The target is a monooxygenase from Actinomycetes.

Target sequence: MSVEDTPDASEITFVNRFTVHAEPEEFERVFADTAAFMTRQPGFVQHTLVRHAVKPDSYVNIARWRSEADLQLAVRQPEFQAHAAVLRTVSTSEPNVYRPVQERVSGGDGPGGR

Starting nanobody, numbered sequentially rather than by an antibody scheme: QVQLVETGGGLVQPGGSLRLSCAASGFTFSSSAMGWARQVPGKGLEWVSRILYYIFIYYQDSVKGRFTISRDNAKSTVYLQMNSLKPEDTAVYYCAKLQSYDDMENALWGQGTQVTVSS

Folding the sequences together gives this model.
């Protein structure tokens, strides 16, 4: 279907910007524990945690979920809330929710590419 | 119509506690960032706390460790538990619906509830 470059209407991109108050290595360990839980949840698609190229205390997590409802179910769980509490001891976050409107990947020509 | 109704203010002695509640209606509460701001006498409005999805939480430094924001999506209600209150916490406290977690300029406000910390 060559006209299918519109993302799924329910999919969201969750973007969480962190200001880190502990050593970067400690933050990355704490985040990794949270991510291990997150990646097992229904509706999780993928994420990338990035660090600012020159500011060592600035990170962004960019995560895709099949729906906002899936994200909300995951974050309500006591285990996730425990991870979030630990993250708050080492960082401050600024979360936002986006809807994808365009998406491209290298080496593909859209649906059915390769 | 967005409506935010704060309750729970009052007079309390230093060291005391209060729990503020904000009943919300007219929007999808579970998807909304919510917060508390306060109008301290002689000062402008200042943000106290913000919350999104139960777990993304911010506190201003002066209240960190003493105040706890929480929400109950089933009741469309956001709370502020205020412990170890000090005279400088005296203010009108406003519940807020934020347009997004990081957009504090376009908030919608309740009518406020007075908190007075005095001997």

All structures and outcomes here come from computation, not from experiment.

Problem: Before I put L52E on the order sheet, is it expected to hurt binding?

Solution: Yes, predicted binding suffers. The binder's L52, in CDR2, rests against the target's P95, whereas the glutamate candidate has no reliable pose. A charged group is probably a poor partner for the nonpolar proline ring. The starting nanobody remains the working design.

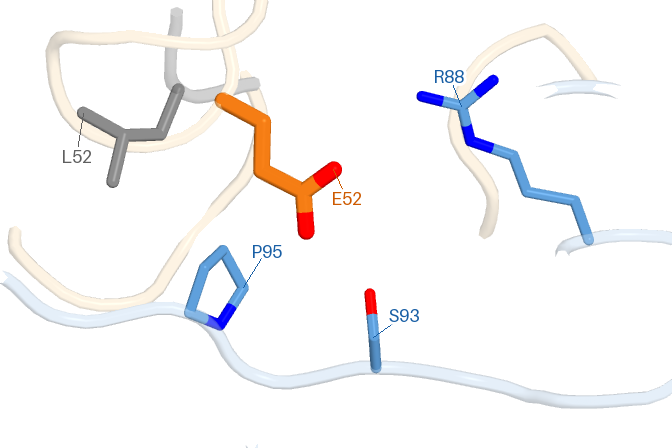
L52E beside target R88, S93 and P95, with the old side chain gray, the new one orange and target residues blue. Throughout, dashed lines are the polar contacts of just the one model drawn; the description keeps to bonds found in a majority of the models.

Problem: In what direction, if any, would I57D move binding?

Solution: Downward, by prediction. I57 in CDR2 only grazes target R88, and with aspartate the binder cannot be placed confidently. So light a contact explains little, but a nearby arginine evidently does not guarantee that an acid helps.

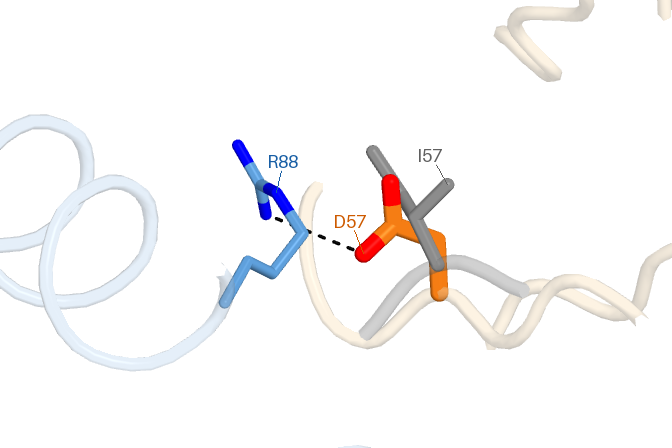
I57D with target R88.

Problem: Could you say whether the binder attaches better after F56R?

Solution: It is predicted to attach less well. F56 in CDR2 lies against target F14 and P95, and the arginine candidate yields no dependable pose. Those two nonpolar rings likely suit an aromatic neighbor better than a flexible, charged one.

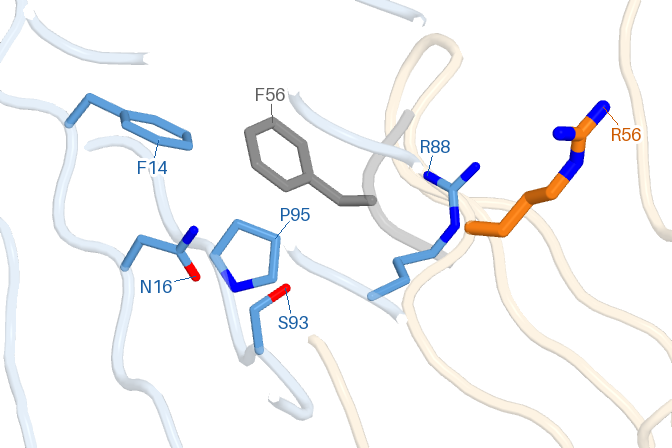
F56R laid onto the earlier design's pose, with target F14, N16, R88, S93 and P95.

Problem: True or false: Y53G would boost the binder's affinity.

Solution: False; computed affinity goes down. Y53 in CDR2 hydrogen-bonds to target E68 and packs against E68, L71, Q72 and V97. With glycine the pose is uncertain, plausibly because both the ring and its hydroxyl are gone and the loop is more flexible.

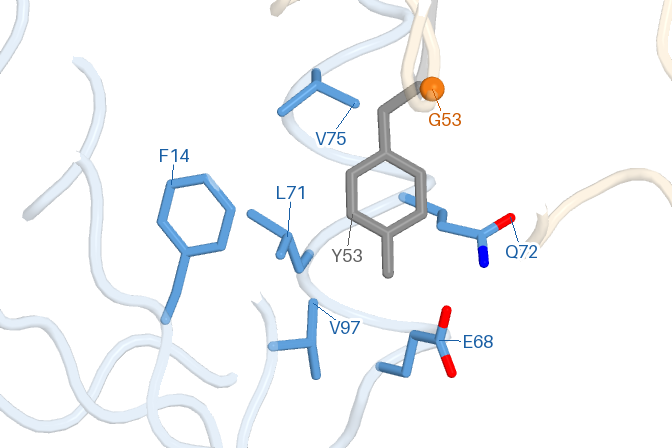
Y53G laid onto the earlier design's pose, with target F14, E68, L71, Q72, V75 and V97.

Problem: True or false: compared with the working design, Y101R changes binding very little.

Solution: False; modelled binding deteriorates. Y101 in CDR3 covers target E94 and P95. Arginine could in principle pair with that glutamate, but no convincing pose emerges, suggesting that a flat packing surface matters more here than an opposite charge.

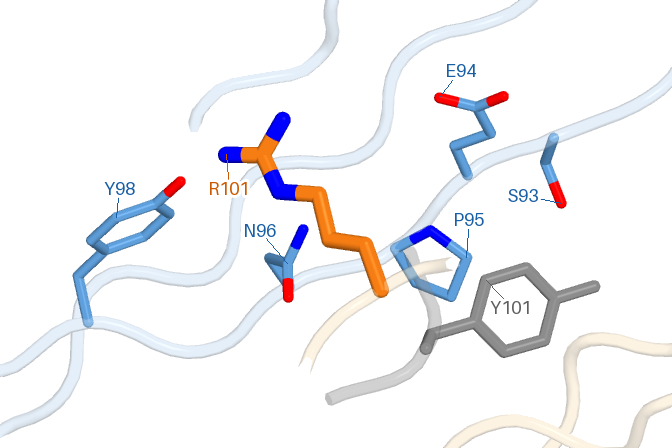
Y101R laid onto the earlier design's pose, with target S93, E94, P95, N96 and Y98.

Problem: Does S30Y confer improved recognition of the target?

Solution: No, predicted recognition worsens. S30 in CDR1 just brushes target Q72, and the tyrosine candidate has no trustworthy pose. The ring may be too bulky for this spot, though the contacts cannot establish that.

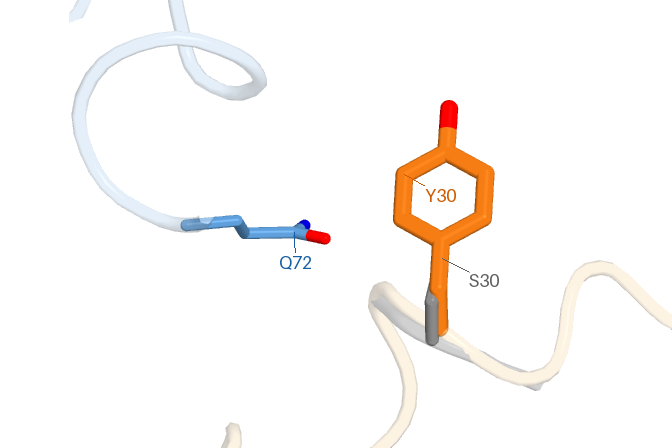
S30Y with target Q72.

Problem: Before I order L52T, tell me: does it hurt binding?

Solution: Yes, binding is expected to suffer. The binder's leucine touches target P95, while threonine leaves the placement in doubt. Since glutamate also fares worse, this CDR2 position may need a nonpolar side chain with leucine's reach.

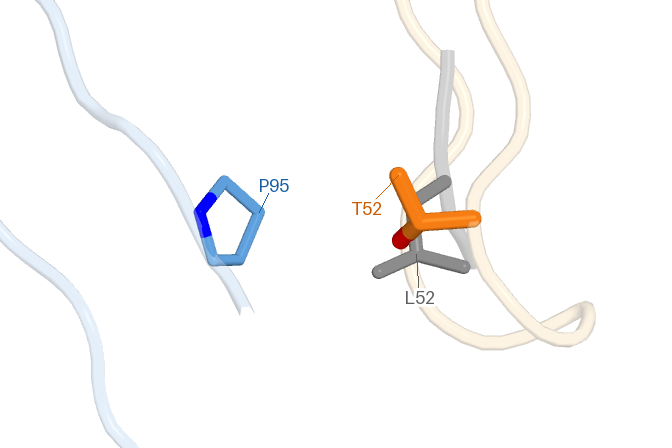
L52T with target P95.

Problem: Which way, if any, would Q99K move binding?

Solution: Upward, in the prediction, and this candidate becomes the working design. Neither glutamine nor lysine at this CDR3 position keeps a steady hold on the target. Elsewhere, binder S30 and S31 gain hydrogen bonds to target Q72, and binder D102 no longer sits close to the like-charged target E94. The benefit seems indirect, perhaps through loop shape or local charge balance.

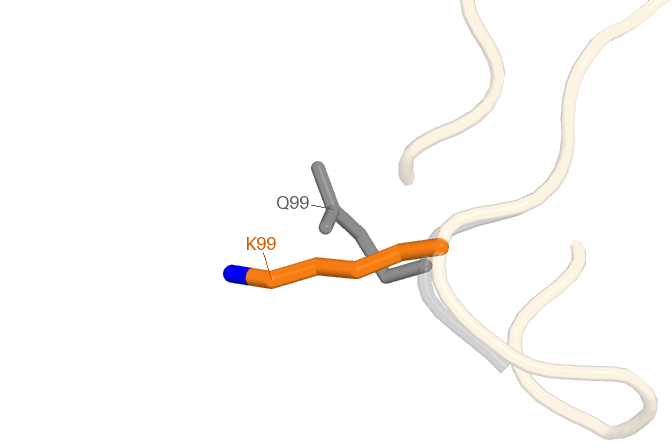
Q99K, with no target residue close enough to be drawn.

Problem: Would you kindly say whether F27N makes the binder attach better than before?

Solution: No, it attaches less well in the model. Position 27 in CDR1 has no lasting target contact before or after. Yet binder S31 loses its hydrogen bonds to target E68 and Q72, and binder D102 loses its bond to target N96. The phenylalanine probably supports the loop from within.

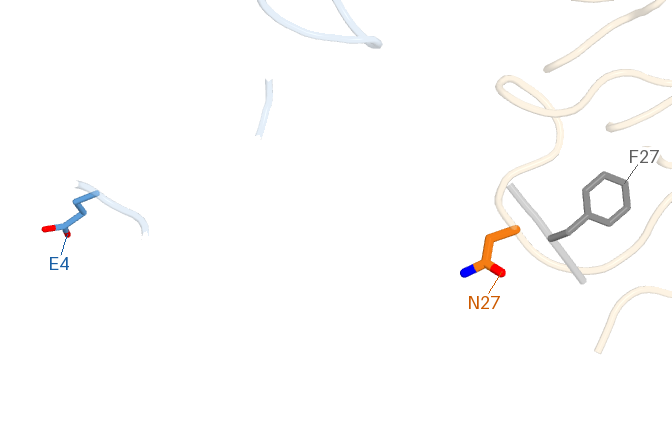
F27N with target E4.

Problem: True or false: with K99 in place, S30Y would boost affinity.

Solution: False; predicted affinity falls. Binder S30 now hydrogen-bonds to target Q72, and tyrosine trades that bond for packing against target E68 and Q72. Meanwhile, binder S31 loses its bonds to both, and binder Y53 stops packing against E68. The ring appears to displace contacts worth more than its own.

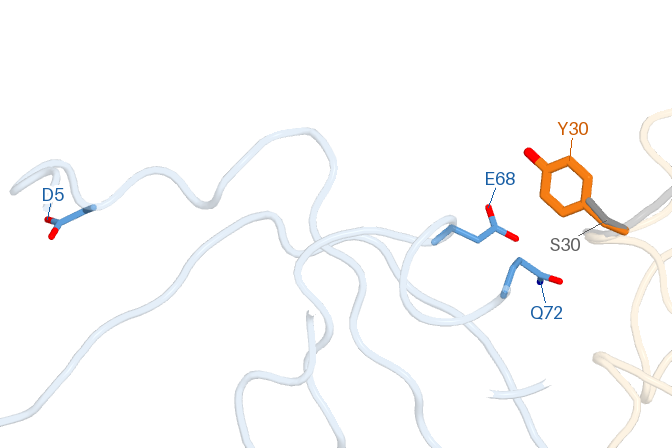
S30Y with target D5, E68 and Q72.

Problem: True or false: relative to the working design, Y101W makes very little difference to binding.

Solution: False; computed binding improves, and W101 joins K99 in the working design. Tryptophan lies against target E94 and P95 just as tyrosine does, while binder D102 loses its hydrogen bond to target N96. The broader ring presumably covers the proline and the glutamate's carbon chain well enough to outweigh that loss.

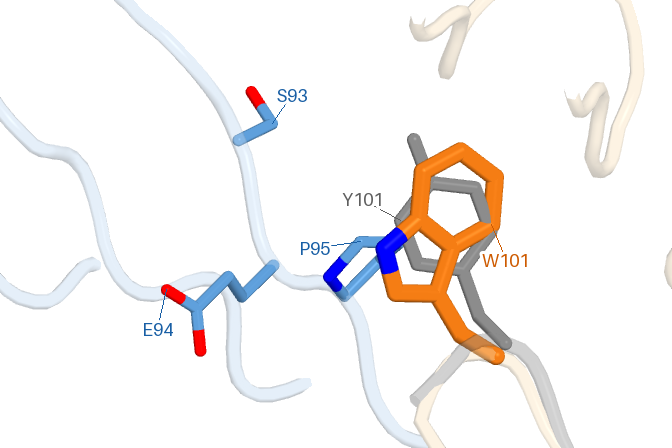
Y101W with target S93, E94 and P95.

Problem: Does I57E improve recognition of the target?

Solution: No, predicted recognition worsens sharply. Binder I57 now packs against target R88, and the glutamate candidate finds no reliable pose. Both acids fare badly here, which suggests that nonpolar contact with the arginine's long side chain is more useful than an offer of opposite charge.

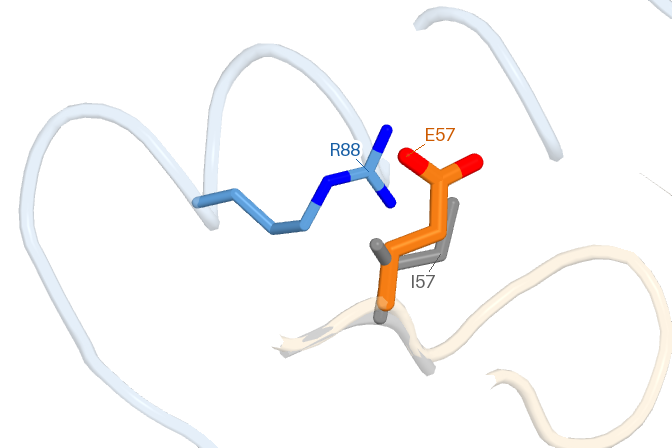
I57E laid onto the earlier design's pose, with target R88.

Problem: Before D102N goes on the order sheet, does it hurt binding?

Solution: No, it is predicted to be essentially neutral, and the working design keeps D102. At this stage the CDR3 aspartate only skims target N96, and asparagine makes no steady contact. With a side chain of similar size and polar character, the charge seems to matter little.

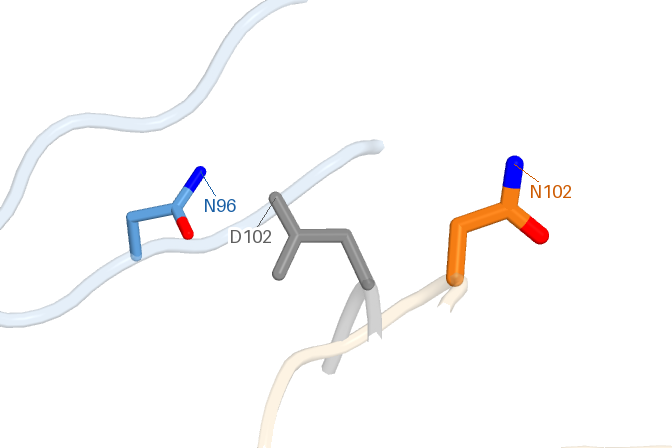
D102N with target N96.

Problem: In what direction, if any, would I55A shift binding?

Solution: Upward, as modelled, so A55 is carried forward. I55 in CDR2 contacts target V75, F80, Q81 and A84. Alanine keeps F80 and Q81, along with the backbone hydrogen bond to target R88, and binder F56 now reaches target V75 and F80. Binder S30 loses its bond to target Q72, while binder Y53 and Y54 lose packing with target F14 and Q81, respectively. The smaller residue may repay these losses by letting the neighboring phenylalanine settle in.

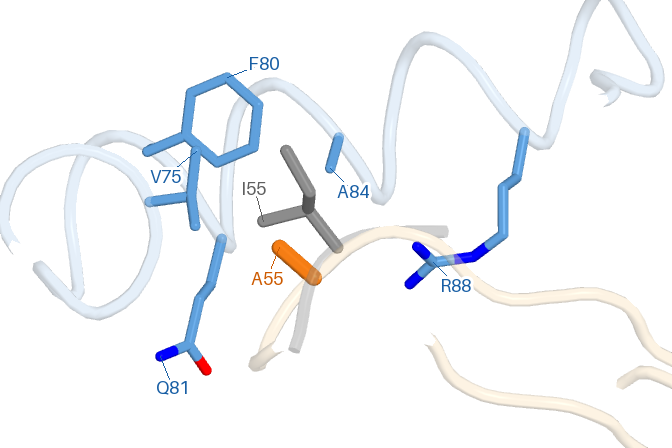
I55A with target V75, F80, Q81, A84 and R88.

Problem: Could you tell me whether the binder attaches better after L52M?

Solution: It is predicted to attach far less well. Methionine extends leucine's contact with target P95 to N96 and V97, but binder S31 loses its hydrogen bond to target E68, and binder I57 comes off target R88. The longer chain may nudge the binder out of position, so being nonpolar is apparently not enough here.

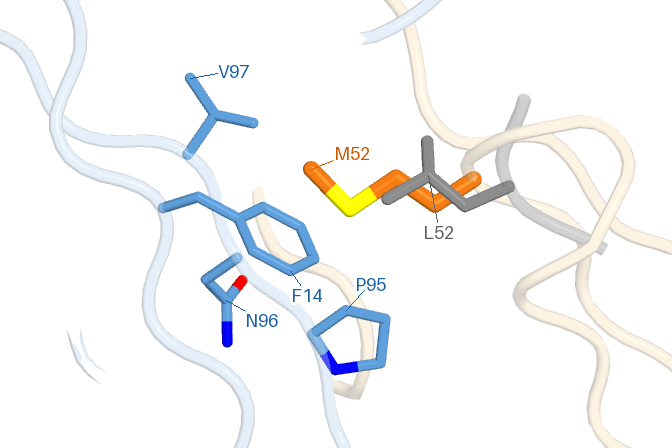
L52M with target F14, P95, N96 and V97.

Problem: True or false: Y54D would raise affinity for the target.

Solution: False; expected affinity drops steeply. Y54 in CDR2 leans on target R76, and aspartate leaves no credible pose. An aromatic ring can lie along an arginine side chain, a contact that a short acid probably cannot replace despite its charge.

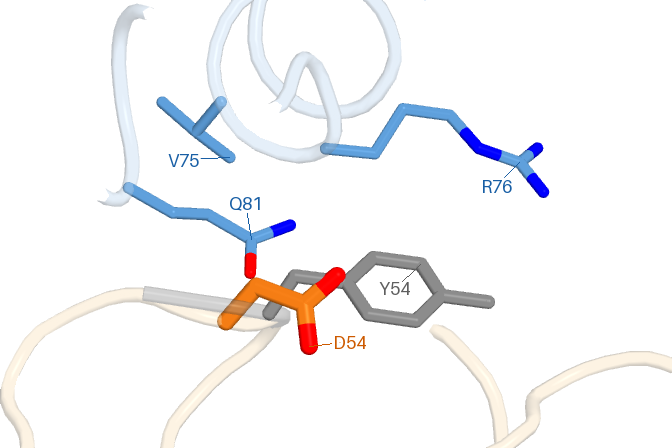
Y54D laid onto the earlier design's pose, with target V75, R76 and Q81.

Problem: True or false: compared with the working design, Y54S changes binding very little.

Solution: False; predicted binding deteriorates greatly. Serine retains a hydroxyl but lacks the ring that meets target R76, and the binder's placement becomes uncertain. Together with the aspartate result, this points to the ring as the important part.

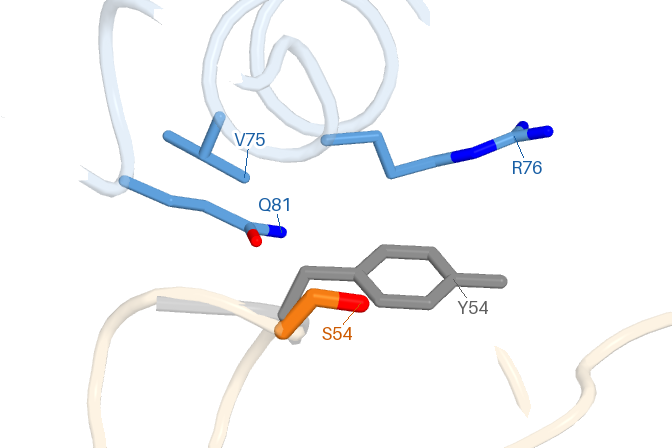
Y54S with target V75, R76 and Q81.

Problem: Does D102I confer better recognition of the target?

Solution: No, modelled recognition is far worse. In the current working design, binder D102 again hydrogen-bonds to target N96 and sits near the like-charged target E94. Isoleucine gives no dependable pose. Since asparagine is tolerated in the earlier design, the likely trouble is a branched, nonpolar side chain in a polar spot, more than the loss of charge.

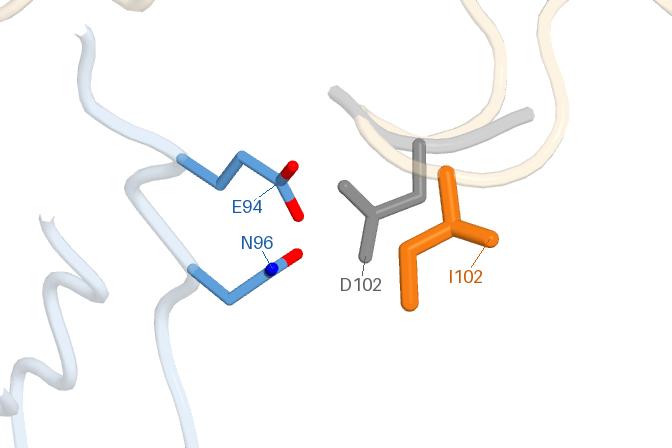
D102I laid onto the earlier design's pose, with target E94 and N96.

Problem: Before I add W101V to the order, does it hurt binding?

Solution: Yes, predicted binding suffers badly. The binder's tryptophan spans target E94 and P95, whereas valine reaches only P95. Binder A55 also exchanges its contact with target Q81 for one with V75. Valine is probably too small to cover this stretch of strand.

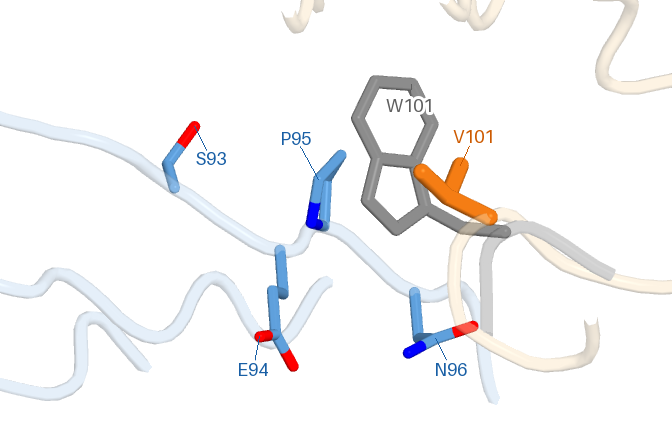
W101V with target S93, E94, P95 and N96.

The best design overall carries I55A, Q99K and Y101W. It has a confidently modelled interface and is predicted to bind far better than the starting nanobody.

Final sequence: QVQLVETGGGLVQPGGSLRLSCAASGFTFSSSAMGWARQVPGKGLEWVSRILYYAFIYYQDSVKGRFTISRDNAKSTVYLQMNSLKPEDTAVYYCAKLKSWDDMENALWGQGTQVTVSS

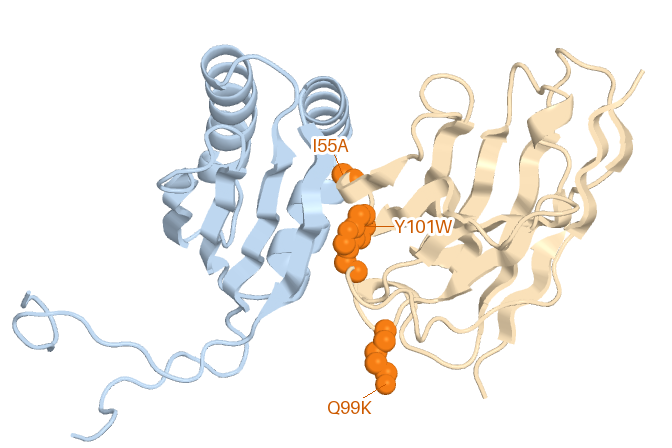
The whole final complex, with the target pale blue, the binder pale orange and the side chains that differ from the start as orange spheres.

Against this target, the predictions favor an interface carried by aromatic side chains in CDR2 and CDR3. Binder Y53 hydrogen-bonds to target E68 and packs against L71, Q72 and V97. Binder Y54 lies on target R76, and binder F56 meets the nonpolar patch of target F14, V75, F80 and P95. At binder position 101, a broad ring over target E94 and P95 does best, with tryptophan ahead of tyrosine.

Around these rings, fit appears to count for more than added contacts. The favored binder has leucine at 52, a small alanine at 55 with its backbone bonded to target R88, and isoleucine at 57. Its Y58 also touches target T92, though no candidate tests it. Small polar residues suit binder positions 30 and 102, and S31 supplies a hydrogen bond to target E68. Binder F27 and K99 seem to help indirectly.

The predictions disfavor replacing the interface rings with small or charged residues, adding a bulky ring at binder position 30, and putting a nonpolar branch at 102. They also warn against choosing a charge simply because the opposite one is nearby: acids facing target R76 or R88, and arginine facing target E94, all lower predicted binding.